# Reading the interface between a minibinder and an archaeal rubrerythrin-domain protein

The surface this binder covers combines strands and loops bearing nonpolar and aromatic side chains with a helical stretch rich in charged ones. It belongs to a rubrerythrin diiron-binding domain-containing protein from Archaea, and the binder is a helical miniprotein of 65 residues.

Target sequence: MVNVYKCEICEEGYIGDEKPTHCPFCGAHIEYIVLVKDYVKTELLELSDITRKNILAAIDLEAGNAEFYFCAAKNADNVSDATTFKRLAKIESEHASTLAKLIPDEKGSEILRDKDTCHIKNVGNLKESYERETNAIKHYSQFLAETEEPRVIEVFEAIIDIEKDHLTLTEGRF

Starting binder sequence: QEKLTPAFLALLALQRLAPDSVDEFIDYFLSSDGDASESFYEFIDEYLGGKKEYREEFEKVLKQQ

A model of the two together, with the target as the first chain:
């Protein structure tokens, strides 16, 4: 039986026989994936000044990581890493778009896919990926501690779990 | 009612016309440089023979929203 699912984080839809373990588009874990008939959009409350600043910082972080991953994919020395880096670039881009929806009256950061923002050698990019994901988890954890708005908490918590998954992709490979 | 994304509309078109290709398209899109529409047209051309009914169905579902 084919079902229609919806991700509560990035709001993309998915069609399949079973609920996916992760959103294919943003990587959100299974607890954020629901049947489309059960989807309820969480109300976005008026944002505090600190939450607005933290969302803008998060968008910049995601855009920079997306630019890095597009560059790393071009410089990869094997098909598996090229594919992984490209998927991470697309996932980080989806995170930037998701965050931008939280502040619709603000212009989001542009992702420059031709920007030279990575190392020439693949091993350097494996190491930098790990460092960037570690830094992302650190910053999101700080932002989360300063956040009271329920929708923003939900998004930050989901992204932290996603970035932890990304760490495992390069751990021990550099 | 929310507006459906081009990525989801591409999945709807494939589910109707080539359901076995849905998962392959997701993998293709997530590995490509293009947006969902660009990825869909490239996927159709490269893997599904460039048949115009795929493009027509995608464009049809875009209009229906």
């Amino acid at each position: 039986m084919v079902n229609v699912y919806k991700c509560e984080i990035c709001e993309e839809g998915y069609i399949g026989d079973e609920k996916p373990t992760h959103c294919p588009f943003c990587g959100a874990h299974i607890e954020y994936i629901v049947l489309v008939k059960d989807y309820v959009k969480t109300e976005l409350l008026e944002l505090s000044d600190i939450t607005r600043k933290n969302i803008l910082a998060a968008i910049d972080l995601e855009a920079g990581n997306a630019e890095f991953y597009f560059c790393a994919a071009k410089n990869a020395d094997n098909v598996s890493d090229a594919t992984t880096f490209k998927r991470l670039a697309k996932i980080e881009s989806e995170h930037a778009s998701t965050l931008a929806k939280l502040i619709p009256d603000e212009k989001g950061s542009e992702i420059l896919r031709d920007k030279d923002t990575c190392h020439i050698k693949n091993v350097g990019n494996l190491k930098e990926s790990y460092e960037r994901e570690t830094n992302a988890i650190k910053h999101y954890s700080q932002f989360l501690a300063e956040t009271e708005e329920p929708r923003v908490i939900e998004v930050f918590e989901a992204i932290i779990d996603i970035e932890k998954d990304h760490l495992t992709l390069t751990e021990g490979r550099f | 009612q929310e507006k459906l994304t081009p990525a989801f509309l591409a999945l709807l078109a494939l589910q109707r016309l080539a359901p076995d290709s849905v998962d392959e398209f997701i993998d293709y899109f997530l590995s490509s440089d293009g947006d969902a529409s660009e990825s869909f047209y490239e996927f159709i051309d490269e893997y599904l023979g460039g048949k115009k009914e795929y493009r027509e169905e995608f464009e049809k579902v875009l209009k229906q929203q």

All structures and outcomes here come from computation, not from experiment. Each trial mutates the incumbent, the best design so far, and is compared with it. Mutated residues always belong to the binder. The first incumbent is the starting design, which cannot be placed reliably on the target.

## Trial 1: Leu12 to Met and Ile26 to Tyr

Mutating Leu12 to Met and Ile26 to Tyr is predicted to weaken binding. Helix 1 receives a more flexible side chain and helix 2 a bulky aromatic one. Neither design has a dependable pose, so contacts cannot explain the loss.

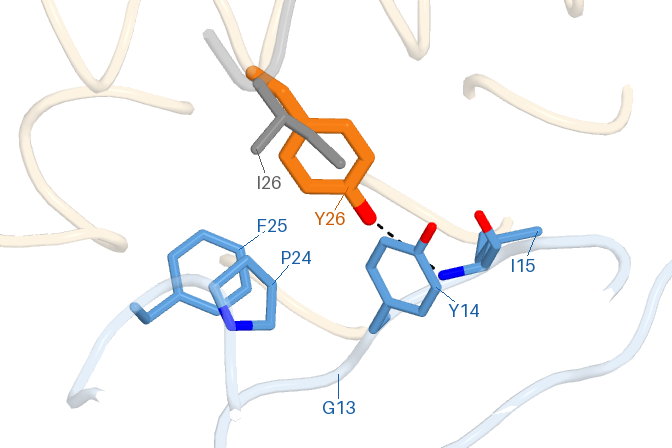
Ile26 to Tyr, with the old side chain in gray, the new one in orange, and target Gly13, Tyr14, Ile15, Pro24 and Phe25 in blue. Each close-up shows one of several predicted models, with close polar atoms joined by dashes; the text counts only contacts that most of the models share.

## Trial 2: Leu12 to Ala and Leu30 to Ser

With Leu12 to Ala and Leu30 to Ser, computed binding goes down. Helices 1 and 2 each give up nonpolar surface, which may cost packing, although the binder's placement remains uncertain.

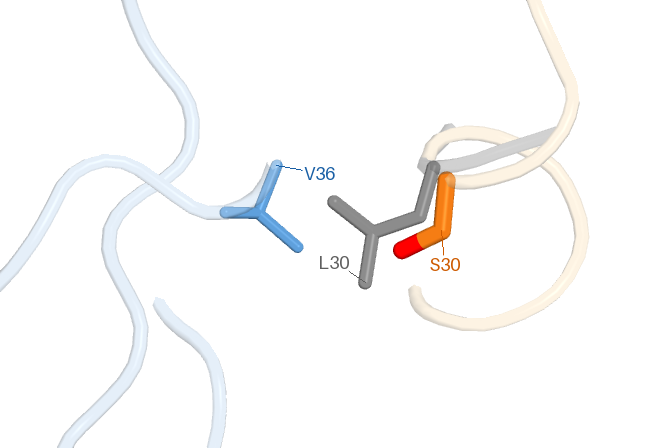
Leu30 to Ser with target Val36, the old binder overlaid on the new pose.

## Trial 3: Leu12 to Lys and Leu30 to Phe

The predicted effect of Leu12 to Lys with Leu30 to Phe is negative. The same positions now carry a charge and a ring, and no trustworthy pose shows which is less welcome.

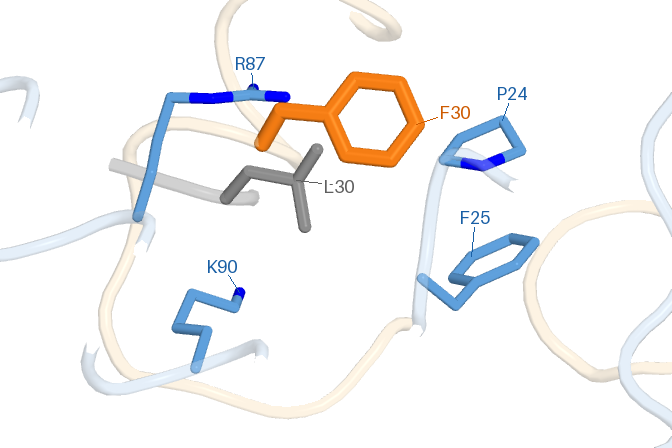
Leu30 to Phe with target Pro24, Phe25, Arg87 and Lys90.

## Trial 4: Asp27 to Trp and Leu30 to Ala

Asp27 to Trp and Leu30 to Ala are together predicted to be damaging. They remove a negative charge and redistribute bulk along helix 2, without settling the binder on the target.

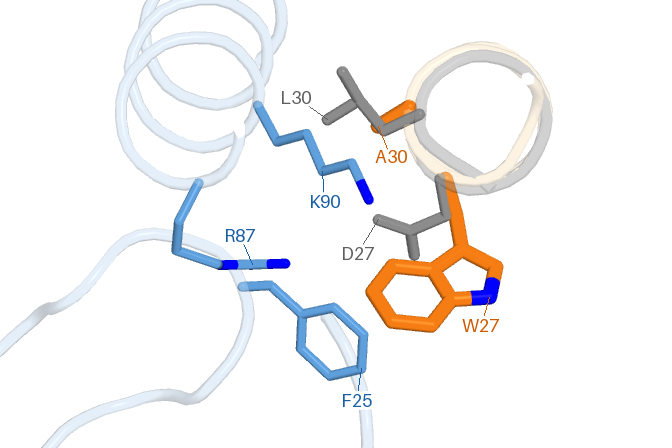
Asp27 to Trp and Leu30 to Ala with target Phe25, Arg87 and Lys90, the old binder overlaid on the new pose.

## Trial 5: Leu12 to Val and Asp27 to Gly

Pairing Leu12 to Val with Asp27 to Gly lowers computed binding. There are no reliable contacts to compare, but valine and glycine both favor helices less than the residues they replace, so the fold may suffer.

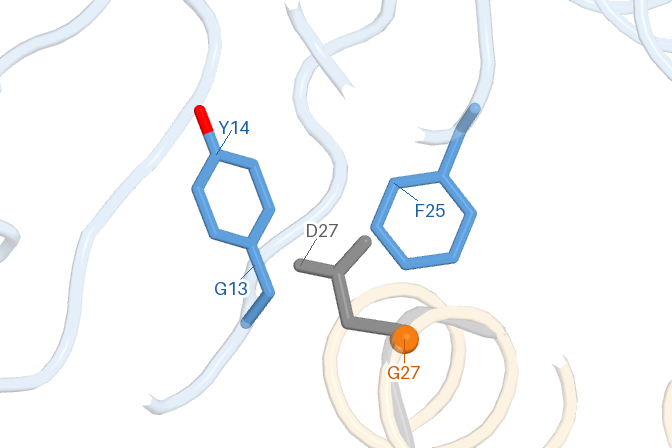
Asp27 to Gly with target Gly13, Tyr14 and Phe25, the old binder overlaid on the new pose.

## Trial 6: Asp27 to Glu and Asp33 to Gly

Asp27 to Glu with Asp33 to Gly has a negative predicted effect. One acid lengthens, and another disappears from the loop after helix 2. The pose stays unresolved, as does the cause.

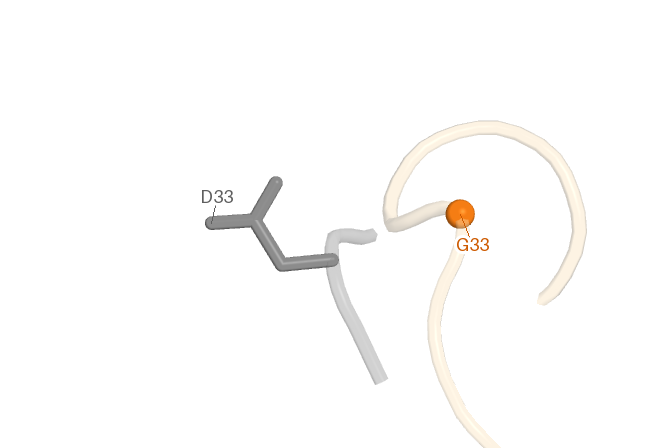
Asp33 to Gly, the old binder overlaid on the new pose, with no target residue near enough to draw.

## Trial 7: Ala7 to Leu

On its own, Ala7 to Leu is predicted to weaken binding. Extra nonpolar bulk at this helix 1 position appears unhelpful, though no credible pose shows why.

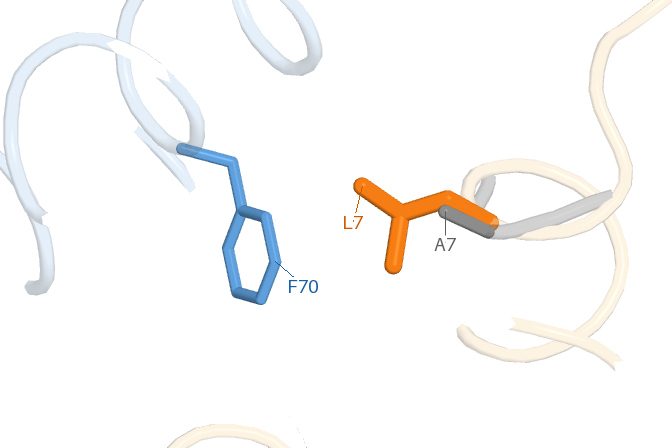
Ala7 to Leu with target Phe70, the old binder overlaid on the new pose.

## Trial 8: Phe29 to Glu and Gly34 to Trp

After Phe29 to Glu and Gly34 to Trp, computed binding falls. Helix 2 trades a ring for a charge, and the following loop loses glycine's flexibility. With placement still uncertain, either could be responsible.

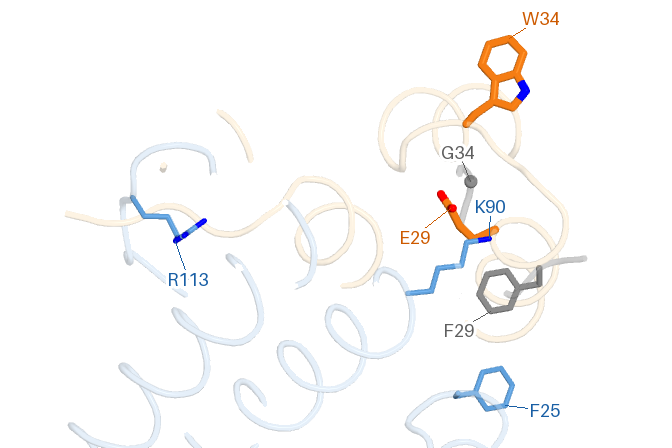
Phe29 to Glu and Gly34 to Trp with target Phe25, Lys90 and Arg113.

## Trial 9: Phe8 to His and Asp33 to Glu

Combining Phe8 to His and Asp33 to Glu is predicted to be damaging. The helix 1 ring becomes more polar and the loop acid longer, but no dependable contacts account for the result. The starting design remains the incumbent.

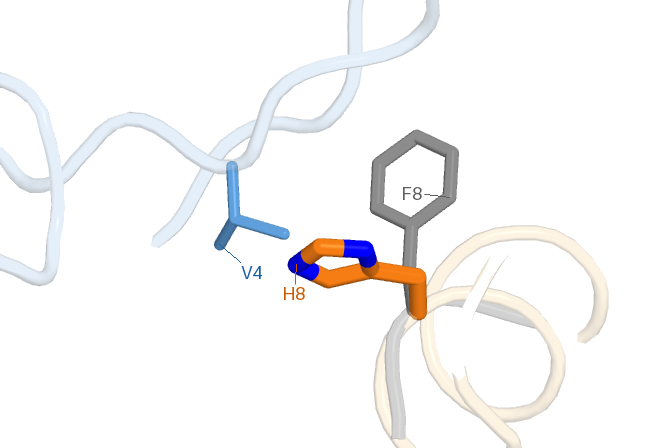
Phe8 to His with target Val4, the old binder overlaid on the new pose.

## Trial 10: Thr5 to Ser and Ala7 to Arg

Thr5 to Ser with Ala7 to Arg is predicted to strengthen binding, and both are carried forward. The binder now has a well-defined pose. Its Ser5, just before helix 1, hydrogen-bonds to target Glu12. Its Arg7 lies against target Glu12 and Phe25 and forms salt bridges with Glu12 and Glu94.

Arginine offers a long stem for packing and a positive tip for these acids, which the leucine of trial 7 lacks. That is a plausible explanation, but neither mutation is tested alone.

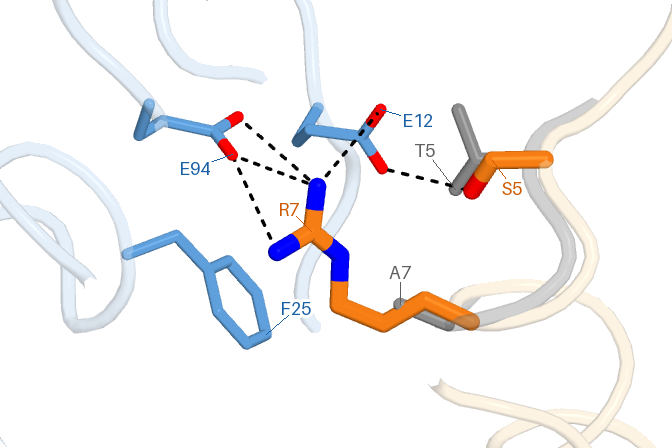
Thr5 to Ser and Ala7 to Arg with target Glu12, Phe25 and Glu94.

## Trial 11: Phe29 to Leu and Ser32 to Tyr

With Phe29 to Leu and Ser32 to Tyr, computed binding drops sharply. In the incumbent, Phe29 rests against target Phe25 and Lys90, and both mutated positions make backbone hydrogen bonds to that lysine. The variant has no reliable pose. Losing the ring or crowding the loop could each unsettle this region.

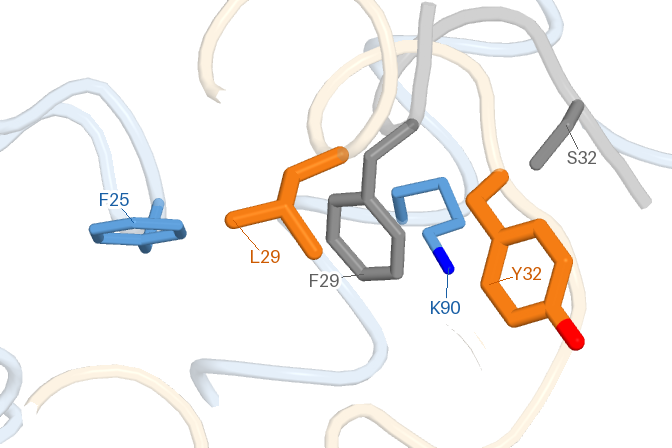
Phe29 to Leu and Ser32 to Tyr with target Phe25 and Lys90.

## Trial 12: Leu11 to Gln

Leu11 to Gln has a large positive predicted effect and joins the incumbent. Leucine, on helix 1, only grazes target Gly13, Tyr14 and Ile15. Glutamine hydrogen-bonds to the backbone of Gly13 and Ile15 while packing against Ile15.

An exposed strand backbone offers polar groups even where its side chains are greasy. Glutamine's amide can both donate and accept hydrogen bonds, which probably explains its advantage over leucine.

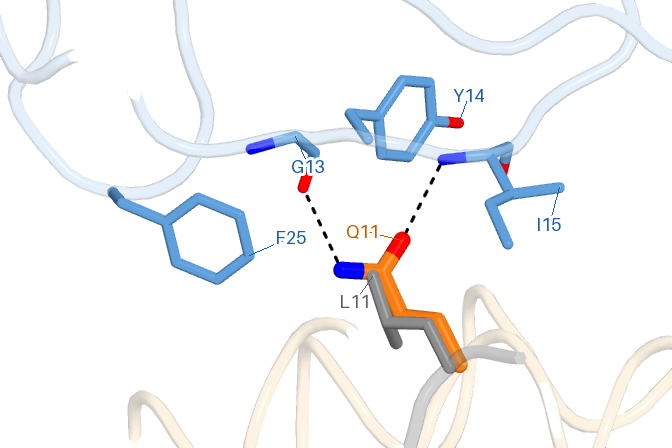
Leu11 to Gln with target Gly13, Tyr14, Ile15 and Phe25.

## Trial 13: Gln15 to Leu

Changing Gln15 to Leu is predicted to weaken binding. Either side chain reaches from helix 1 to target Val2 and Ile15, and binder Asp33 even gains a backbone hydrogen bond to target Arg113. The contacts do not explain the loss.

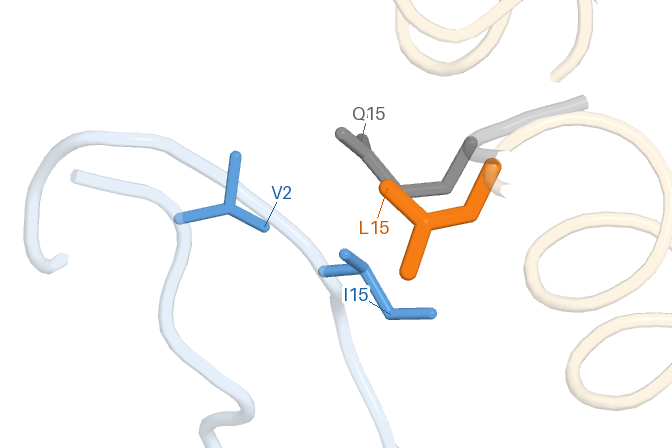
Gln15 to Leu with target Val2 and Ile15.

## Trial 14: Phe8 to Tyr and Ser32 to Tyr

For Phe8 to Tyr with Ser32 to Tyr, the predicted effect is negative. Position 8 still sits against target Val4, Gly13 and Ile15, and position 32 keeps its backbone hydrogen bond to target Lys90. However, binder Asp33 loses its salt bridge with target Lys86. That may account for the decline, though either mutation could be the cause.

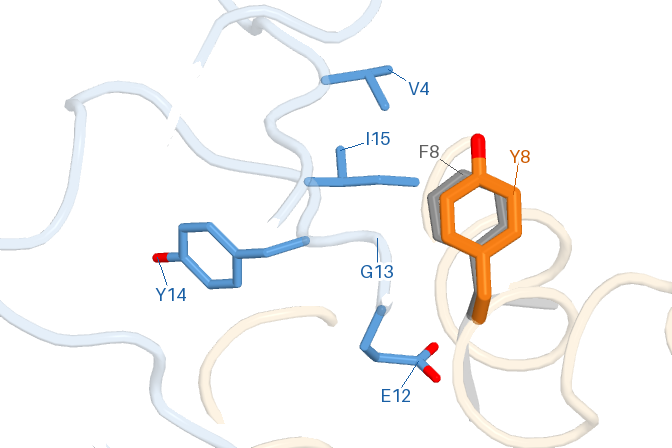
Phe8 to Tyr with target Val4, Glu12, Gly13, Tyr14 and Ile15.

## Trial 15: Gln11 to Glu and Leu30 to Phe

Gln11 to Glu with Leu30 to Phe is predicted to be severely damaging. The incumbent's Gln11 bonds to the target strand and its Leu30 leans on target Arg87, whereas the variant cannot be placed with confidence. Charged glutamate cannot donate a hydrogen bond as glutamine does, a likely handicap, but the new ring may also contribute.

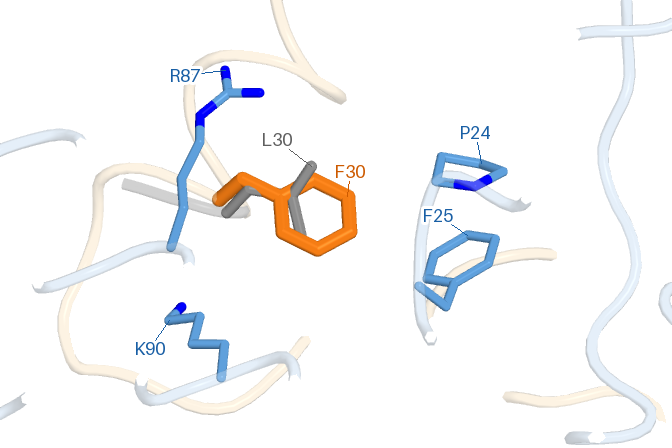
Leu30 to Phe with target Pro24, Phe25, Arg87 and Lys90.

## Trial 16: Gln11 to Asn

Gln11 to Asn alone sends computed binding far down, and the pose becomes uncertain. Asparagine keeps the amide but is one carbon shorter, so it probably cannot meet the backbone of target Gly13 and Ile15 in the same way. Reach seems to matter along with chemistry.

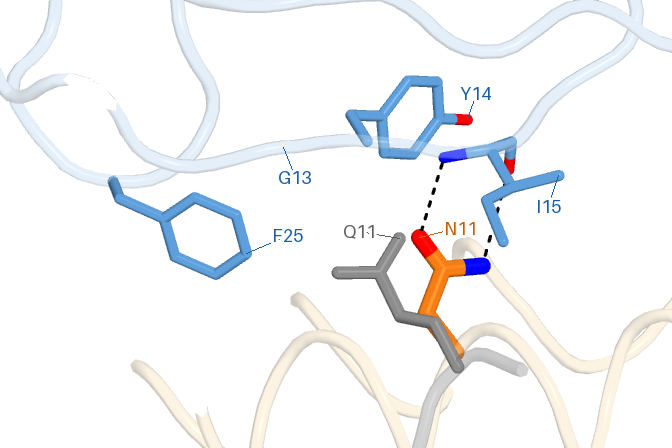
Gln11 to Asn with target Gly13, Tyr14, Ile15 and Phe25.

## Trial 17: Ile26 to Val and Phe29 to Leu

Together, Ile26 to Val and Phe29 to Leu are predicted to weaken binding greatly. In the incumbent, Ile26 touches target Tyr14 and Phe25, and Phe29 also meets Phe25. The variant lacks a settled pose, perhaps because smaller side chains cover this aromatic patch poorly. Phe29 to Leu also features in the large loss of trial 11, which is suggestive but does not isolate it.

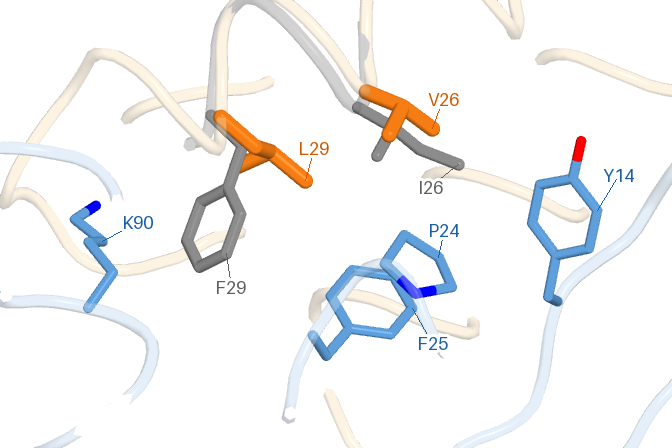
Ile26 to Val and Phe29 to Leu with target Tyr14, Pro24, Phe25 and Lys90, the variant overlaid on the earlier pose.

## Trial 18: Phe29 to Tyr and Ser31 to Thr

Phe29 to Tyr with Ser31 to Thr is predicted to be advantageous, and both enter the incumbent. Tyr29 keeps the contact with target Phe25 and the backbone hydrogen bond to target Lys90, though it no longer packs against that lysine. Where Ser31 only brushes target Thr83, Lys86 and Arg87, Thr31 rests on Arg87.

Threonine's extra methyl group may improve the fit while tyrosine preserves aromatic packing, but their contributions cannot be separated.

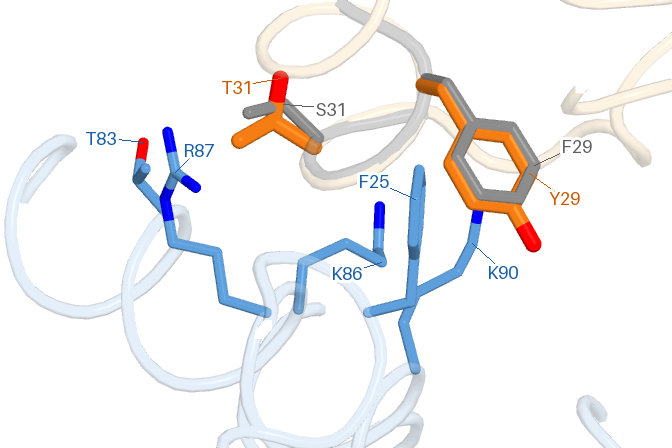
Phe29 to Tyr and Ser31 to Thr with target Phe25, Thr83, Lys86, Arg87 and Lys90.

## Trial 19: Ser32 to Pro and Glu59 to Asp

Ser32 to Pro with Glu59 to Asp has a strongly negative predicted effect and leaves no dependable pose. In the incumbent, Ser32 makes a backbone hydrogen bond to target Lys90, while Glu59, on helix 4, has no lasting target contact. Proline's rigid ring may distort the loop, although an indirect effect from position 59 remains possible.

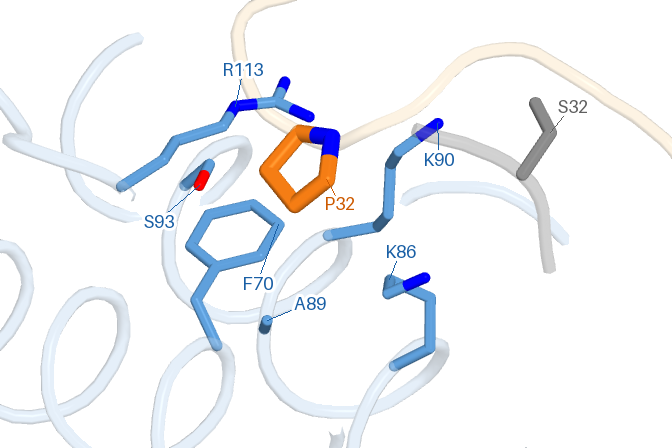
Ser32 to Pro with target Phe70, Lys86, Ala89, Lys90, Ser93 and Arg113, the variant overlaid on the earlier pose.

## The final design

The best design overall comes from trial 18 and carries Thr5 to Ser, Ala7 to Arg, Leu11 to Gln, Phe29 to Tyr and Ser31 to Thr. Its predicted binding is far better than that of the start, and its interface is modelled with confidence.

Final binder sequence: QEKLSPRFLAQLALQRLAPDSVDEFIDYYLTSDGDASESFYEFIDEYLGGKKEYREEFEKVLKQQ

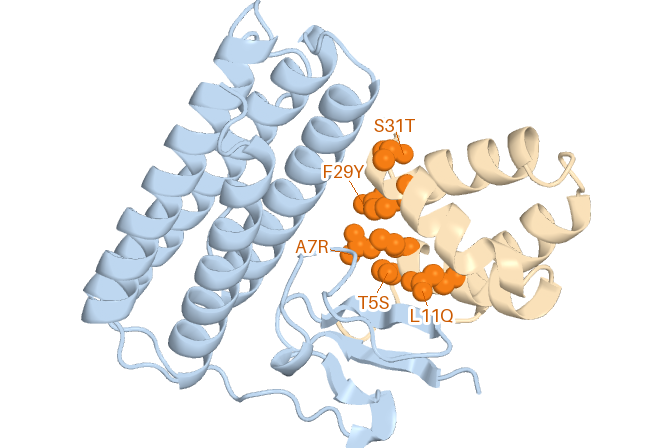
The whole final complex, with the target in pale blue, the binder in pale orange and side chains that differ from the start as orange spheres.

## What this target wants from a binder

Along helix 1, the predictions favor polar groups matched to specific partners. The clearest case is glutamine at position 11, whose amide reaches the backbone of target Gly13 and Ile15. Ser5 and Arg7 are favored as a pair, offering a hydroxyl to target Glu12 and a positive charge to Glu12 and Glu94. Binder Phe8, Leu12 and Gln15 supply the packing around target Ile15.

On helix 2, the predictions favor Ile26 and an aromatic ring at position 29 against target Phe25, with binder Asp23 hydrogen-bonding to target Tyr14. Target Arg87 takes a salt bridge from binder Asp27 and packing from Leu30 and Thr31. In the binder's following loop, Asp33 pairs with target Lys86, while backbone hydrogen bonds link Ser32 and Gly34 to target Lys90 and Asp33 to target Arg113.

Single mutations argue against leucine at binder positions 7, 11 and 15, and strongly against asparagine at 11. With less certainty, because the mutations come in pairs, the predictions also disfavor an acid at 11, smaller side chains at 26 and 29, and proline or tyrosine at 32.